# Side chains at the interface of a minibinder and a Parachlamydia YchJ-like protein

A phenylalanine on a target helix sits in the midst of this binding site, which also takes in a loop histidine and several strands. The target is the YchJ-like middle NTF2-like domain-containing protein from Parachlamydia, and the binder is a helical minibinder of 93 residues.

Target sequence: MAIFCPCDTGKLYEDCCQNLHNGAFPENALALMRSRYSAYALQLAAYIIRTTHLKNPHYDQDHRRWTREILCFCQNTIFHKLEILDFIDGEDEAYVTFDAHLIQDKQPLDLIEKSHFEKVNRQWLYRDACHITHS

Starting binder sequence: MTPDEERRARAAEIANRIFDRGERMLREQGDEENLERLKEKRRKLMRALAEADESAISRHFRYFIFFYFVHFRDNPDIKRDFIELKKAVFAPR

Predicted starting complex, target first:
């Protein structure tokens, strides 16, 4: 049975994120961000790890431990909706601001993040969540 | 005290209970590596709360969520406090 892609584009999974999860490179950081959201929803922990920049401050060299953490999070979370609030594209760096509507323990959890992405060797990778400072 | 100051004070109180119980559990299990990981998460979240840095509070709490589901989700006292902490950190304004 065909399913709608969890990344909330309105497309079927096979016409949206499936090719990216199977190894195609996302066209831009927005496509990468959406594909990571659908990967969480589909419990594709290896995809999350291989699309995370090595300099991300939360990169975990112990991939078995990291996989367990990702899967436990996914298995206790409903990925209800994704809203893209802003996209700042670039050649080697890009930013996506989103509001992820999650449900955990039957409670809503809305996560707003401005995500920083860098292109390394023609592949977009998740670099970090941006700090917002008042200075 | 403003409502945001009261919210952060409540979050800090709840977070301290979670971290105190969590550190005890990991210490009793002899899990020194995860005990040190939890202590670092505690320092970061508690500093963000003390500085009233809402972006940092949200960011550091999100990374704690992963640790919680692996190590603490089956502890009913921690789970009850975790649900309340999520409400305090992510409550709509």
């Amino acid at each position: 049975m065909a399913i709608f892609c969890p990344c909330d584009t309105g497309k079927l999974y096979e016409d949206c994120c499936q090719n990216l999860h199977n190894g195609a490179f996302p066209e831009n950081a927005l496509a990468l961000m959406r594909s990571r959201y659908s990967a969480y929803a589909l419990q594709l922990a290896a995809y999350i790890i291989r699309t995370t920049h090595l300099k991300n401050p939360h990169y975990d060299q112990d991939h078995r431990r990291w996989t367990r953490e990702i899967l436990c999070f996914c298995q206790n979370t409903i990925f209800h909706k994704l809203e893209i609030l802003d996209f700042i594209d670039g050649e080697d760096e890009a930013y996506v601001t989103f509001d992820a509507h999650l449900i955990q323990d039957k409670q809503p959890l809305d996560l707003i993040e401005k995500s920083h992405f860098e292109k390394v060797n023609r592949q977009w990778l998740y670099r970090d969540a941006c700090h917002i400072t008042h200075s | 005290m403003t409502p945001d100051e009261e919210r952060r004070a409540r979050a800090a109180e709840i977070a301290n209970r979670i971290f105190d119980r969590g550190e005890r559990m990991l210490r009793e299990q002899g899990d020194e590596e995860n005990l040190e990981r939890l202590k670092e998460k505690r320092r970061k979240l508690m500093r963000a709360l003390a500085e009233a840095d809402e972006s940092a509070i949200s960011r550091h709490f999100r990374y704690f969520i992963f640790f919680y589901f692996v190590h603490f989700r089956d502890n009913p006292d921690i789970k009850r406090d975790f649900i309340e902490l999520k409400k305090a950190v992510f409550a709509p304004r």

All structures here are computed, and every effect on binding reflects how a predictive model judges the interface, with nothing measured. Each variant makes one substitution in the parent, meaning the best binder so far, and is compared with it.

## The target helix and the loop histidine

The first variant carries Phe69→Ala in binder helix 3, where the ring rests against the target's Cys72, Phe73, Asn76 and Gln104. It scores far below the parent and is set aside. The binder can no longer be placed on the target with confidence, which suggests that a methyl group cannot replace the ring as an anchor.

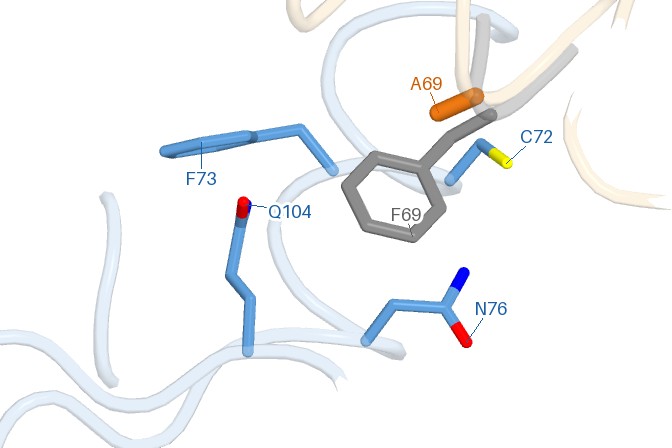
Phe69→Ala, with the old side chain in gray, the new one in orange, and target residues Cys72, Phe73, Asn76 and Gln104 in blue. The close-ups each come from a single predicted structure, whose polar contacts are dashed; the description keeps to bonds found in a majority of the models.

Tyr63→Thr shortens a binder side chain that leans on the target's loop residue His58. The variant is predicted to bind worse, so tyrosine stays. Threonine still reaches His58, while binder Phe66 loses touch with target Tyr40. A small, branched residue probably covers the histidine less well than a broad ring does.

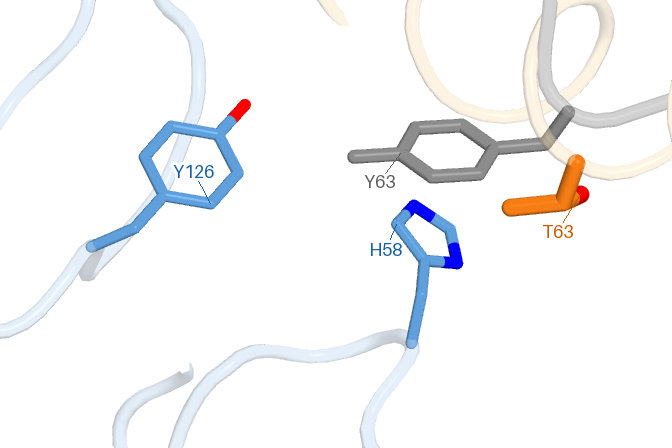
Tyr63→Thr beside target His58 and Tyr126.

## The target's C-terminal segment

Binder Ser58, in helix 3, has no consistent partner on the target. Ser58→Ile is predicted to be highly advantageous, and this variant becomes the parent. Isoleucine lies against target Ile132, Thr133 and His134. Nearby, binder Ser55 hydrogen-bonds to the Ile132 backbone, and binder Arg59 touches Ile132 and forms a salt bridge with target Asp128. The added nonpolar surface seems to hold the target's tail against the helix, outweighing losses elsewhere that include the salt bridge from binder Lys86 to target Asp105.

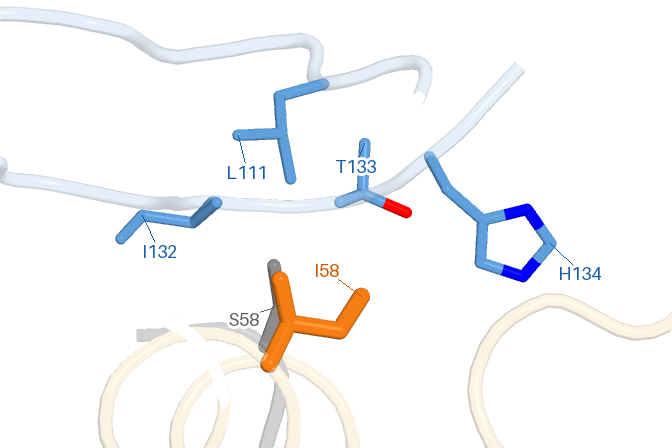
Ser58→Ile with target Leu111, Ile132, Thr133 and His134.

Ile58→Asn puts a polar group of similar size where the binder now meets target Ile132, Thr133 and His134. The result is a poorer predicted binder, and isoleucine is kept. Asparagine makes no lasting contact, and binder Ser55 and Arg59 let go of Ile132. With both serine and asparagine trailing isoleucine, hydrophobic character looks more important here than size alone.

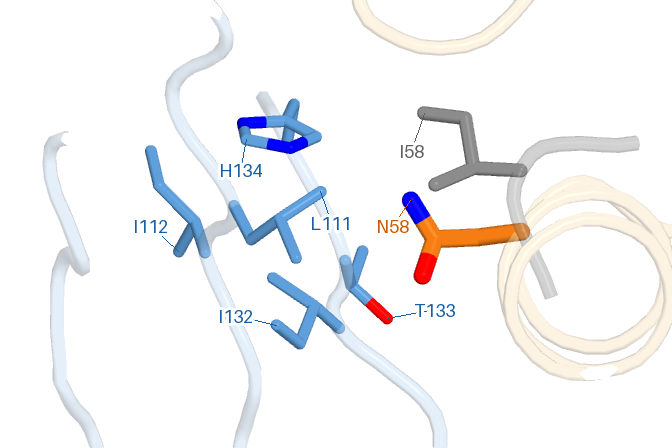
Ile58→Asn near target Leu111, Ile132, Thr133 and His134.

## The aromatic middle of helix 3

Tyr63→His changes the binder ring that lies against target His58. This substitution is predicted to be very damaging and is dropped. The new histidine keeps the contact and even adds a hydrogen bond to His58, while binder Ile58 parts from target His134. These small shifts do not explain so large a drop, but they show that an extra hydrogen bond is no guarantee of improvement.

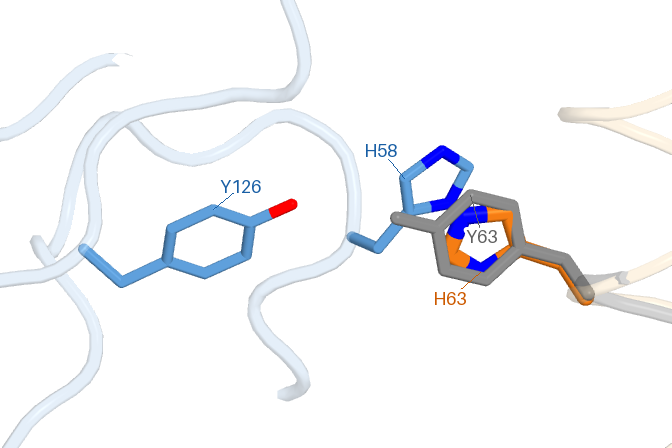
Tyr63→His next to target His58 and Tyr126.

Phe66→Tyr adds a hydroxyl to a binder ring nestled among target Glu69, Ile70 and Phe73. The variant scores below the parent, which keeps its phenylalanine. Tyrosine still meets Glu69 and Phe73 but no longer Ile70. Burying a hydroxyl takes room and strips it of water, which may push the ring out of its best position.

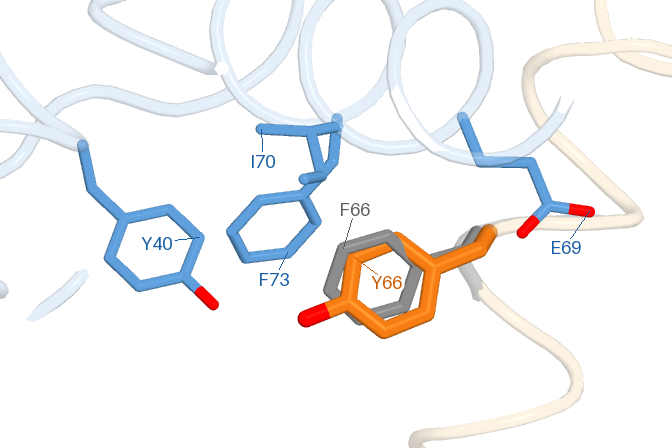
Phe66→Tyr among target Tyr40, Glu69, Ile70 and Phe73.

## Along the target's strands

In binder helix 4, Lys87→Ala trims a side chain that only grazes target Gln107. The change is predicted to be harmless, though with no gain the parent stands. Alanine has no regular contact with the target, so the lysine's glancing touch probably contributes little.

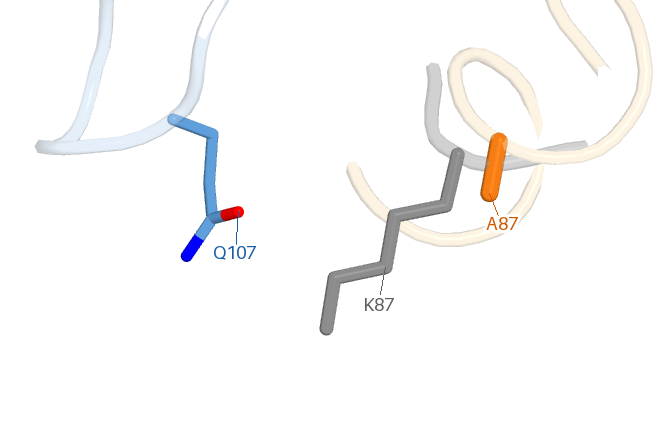
Lys87→Ala opposite target Gln107.

Arg62→Ile replaces a helix 3 residue that lies along target Leu111 and forms a salt bridge with target Glu113. The variant is a better predicted binder and takes over as parent. Isoleucine gives up the salt bridge, keeps Leu111 and adds target His131. The target's tail also resettles: binder Ser55 and Ile58 shift from Ile132 to His131, Ile58 leaves His134, and binder Glu54 meets Thr133. Compact nonpolar packing apparently offers more here than a charge pair on a flexible side chain.

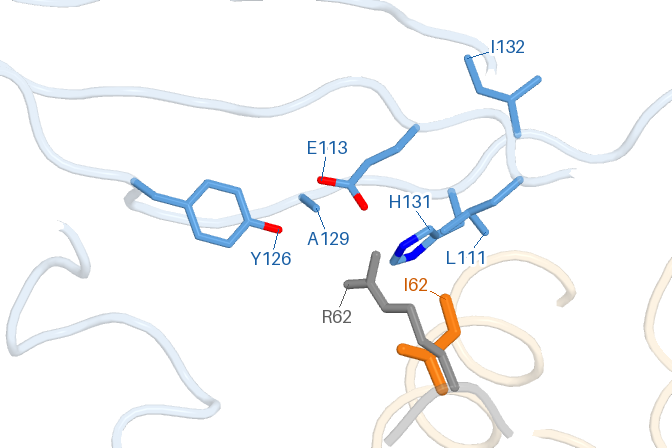
Arg62→Ile with target Leu111, Glu113, His131 and their neighbours.

Binder Arg59 pairs with target Asp128 and donates a hydrogen bond to the backbone of target Ala129. With Arg59→Leu, the design is predicted to bind much worse, and arginine remains. Leucine touches target His58 and Ala129 but can make neither polar interaction, and binder Ile58 and Ile62 both lose target His131. New hydrogen bonds from binder Ser55 and His60 do not appear to compensate. The arginine probably helps align the helix with this strand.

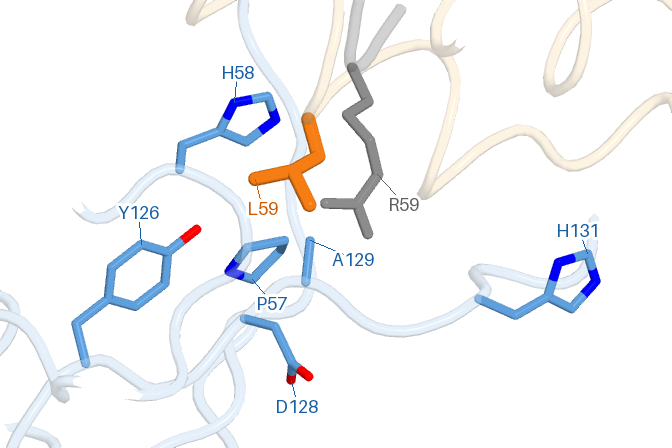
Arg59→Leu amid target His58, Asp128, Ala129 and His131.

Ile83→Tyr enlarges a helix 4 residue that rests on target Gln107. It scores about level with the parent and is not adopted. Tyrosine spreads over target Gln104, Asp105 and Gln107 and hydrogen-bonds to Asp105, while binder Lys86 moves its hydrogen bond from the backbone of Gln104 to that of target Pro108. Contacts on this polar patch may do little more than replace those made with water.

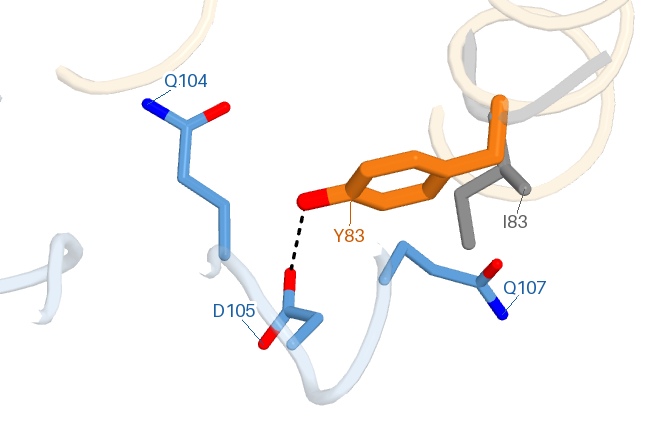
Ile83→Tyr facing target Gln104, Asp105 and Gln107.

Ala91→Gly removes a methyl group from the binder's terminal loop, at a position with no persistent target contact. The substitution is predicted to be tolerated without benefit, leaving the parent unchanged. Glycine also stays clear of the target, which likely explains the neutral result, although binder Ile83 picks up a contact with target Asp105.

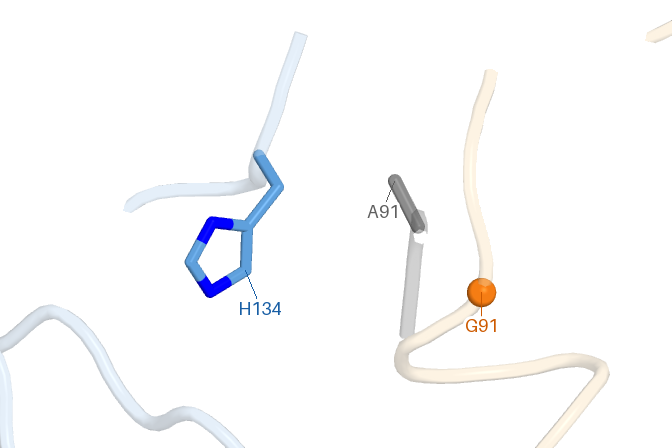
Ala91→Gly shown with target His134.

## Helix 3 between strands and loop

Ile62→Lys brings a positive charge back to the binder position that touches target Leu111 and His131. It is predicted to be harmful, so isoleucine stays. Lysine keeps Leu111, forms a salt bridge with target Glu113 and hydrogen-bonds to target Tyr126, but both it and binder Ile58 lose contact with His131. As with arginine, polar links seem a poor trade for close packing against that histidine.

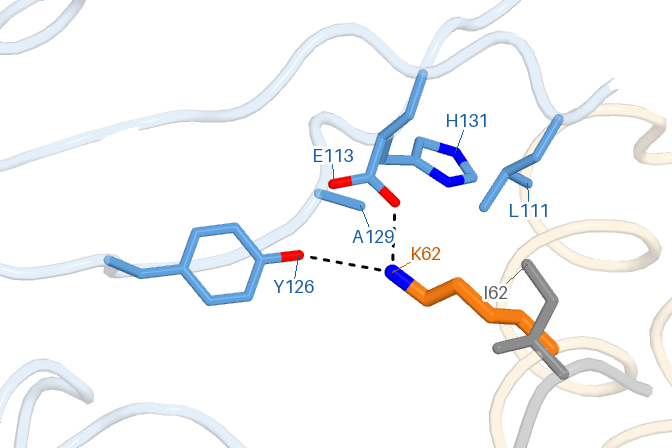
Ile62→Lys with target Leu111, Glu113, Tyr126 and His131.

Tyr63→Arg offers target His58 a long, charged side chain in place of the binder's phenol ring. This variant scores below the parent and is discarded. Arginine still touches His58, but binder Arg59 loses its links to target Asp128 and Ala129, perhaps disturbed by a like charge one helical turn away. Since threonine, histidine and arginine all reach His58, tyrosine's advantage presumably lies in how well it fits there.

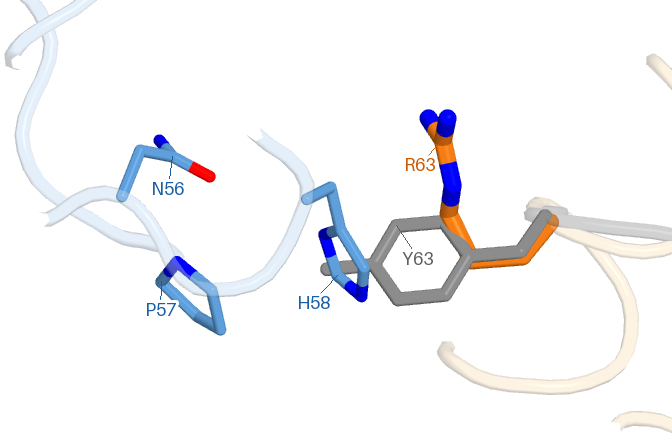
Tyr63→Arg by target Asn56, Pro57 and His58.

Ile62→Ala cuts back the binder side chain spanning target Leu111 and His131. The outcome is a far poorer predicted binder, and the parent is retained. Alanine falls short of the target, and the salt bridge from binder Arg59 to target Asp128 disappears, as does the hydrogen bond from binder Lys86 to target Gln104. Isoleucine's benefit therefore seems to depend on filling the space, beyond simply removing a charge.

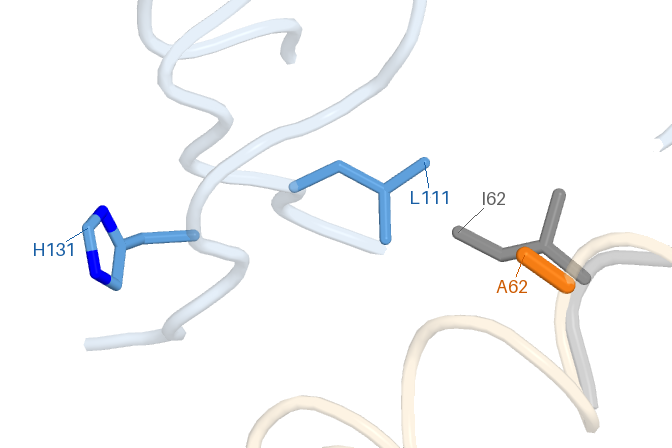
Ile62→Ala alongside target Leu111 and His131.

## The face of the target helix

Ile65→Leu moves the branch point of a binder residue that sits against target Phe73. Predicted binding is about the same, and the parent keeps isoleucine. Leucine holds the Phe73 contact, although binder Ile62 slips from target His131 and binder Lys86 loses its bond to target Gln104. Either aliphatic shape appears adequate to cover the ring.

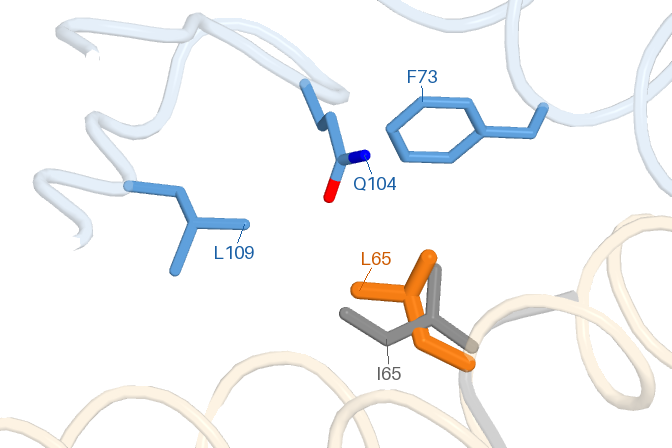
Ile65→Leu near target Phe73, Gln104 and Leu109.

Val70→Asp introduces a carboxylate where the binder's valine fits against target Arg68, Glu69 and Cys72. The variant is predicted to bind far worse and is not carried forward. No reliable binding arrangement emerges, so its contacts cannot be read. A likely cause is the cost of burying a negative charge beside Glu69. Charged residues also have hydrocarbon stems, which can make a good seat for valine.

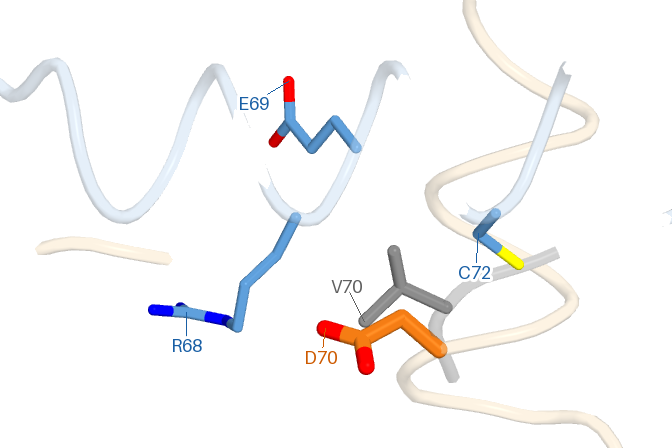
Val70→Asp with target Arg68, Glu69 and Cys72.

## The interface as a whole

The best design of the series carries Ser58→Ile/Arg62→Ile. It scores far above the starting binder, and its interface is modelled with confidence.

Final binder sequence: MTPDEERRARAAEIANRIFDRGERMLREQGDEENLERLKEKRRKLMRALAEADESAIIRHFIYFIFFYFVHFRDNPDIKRDFIELKKAVFAPR

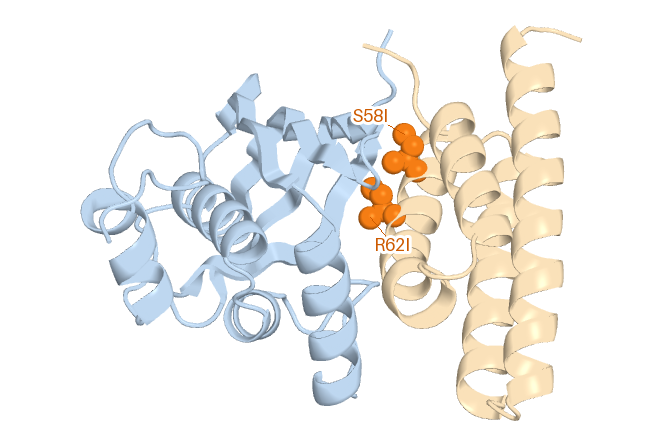
The final complex, with the target in pale blue, the binder in pale orange and the side chains from Ser58→Ile/Arg62→Ile as orange spheres.

The predictions favor a binder whose helix 3 carries the interface. Against the target helix, they favor phenylalanine at binder positions 66 and 69, nonpolar valine at 70, and either isoleucine or leucine at 65. Toward target Leu111, His131 and Thr133, they favor substantial hydrophobic side chains at binder positions 58 and 62, with isoleucine the best of those tried. Binder Arg59 supplies the polar links to target Asp128 and the Ala129 backbone, and binder Tyr63 is the preferred partner for target His58.

The changes to avoid, by these predictions, are alanine at binder position 62 or 69, a negative charge at 70, a hydroxyl on the ring at 66, small polar residues at 58, long positive residues at 62, and the loss of Arg59 or Tyr63. Binder positions 83, 87 and 91 accept the substitutions tried but gain nothing from them in predicted binding.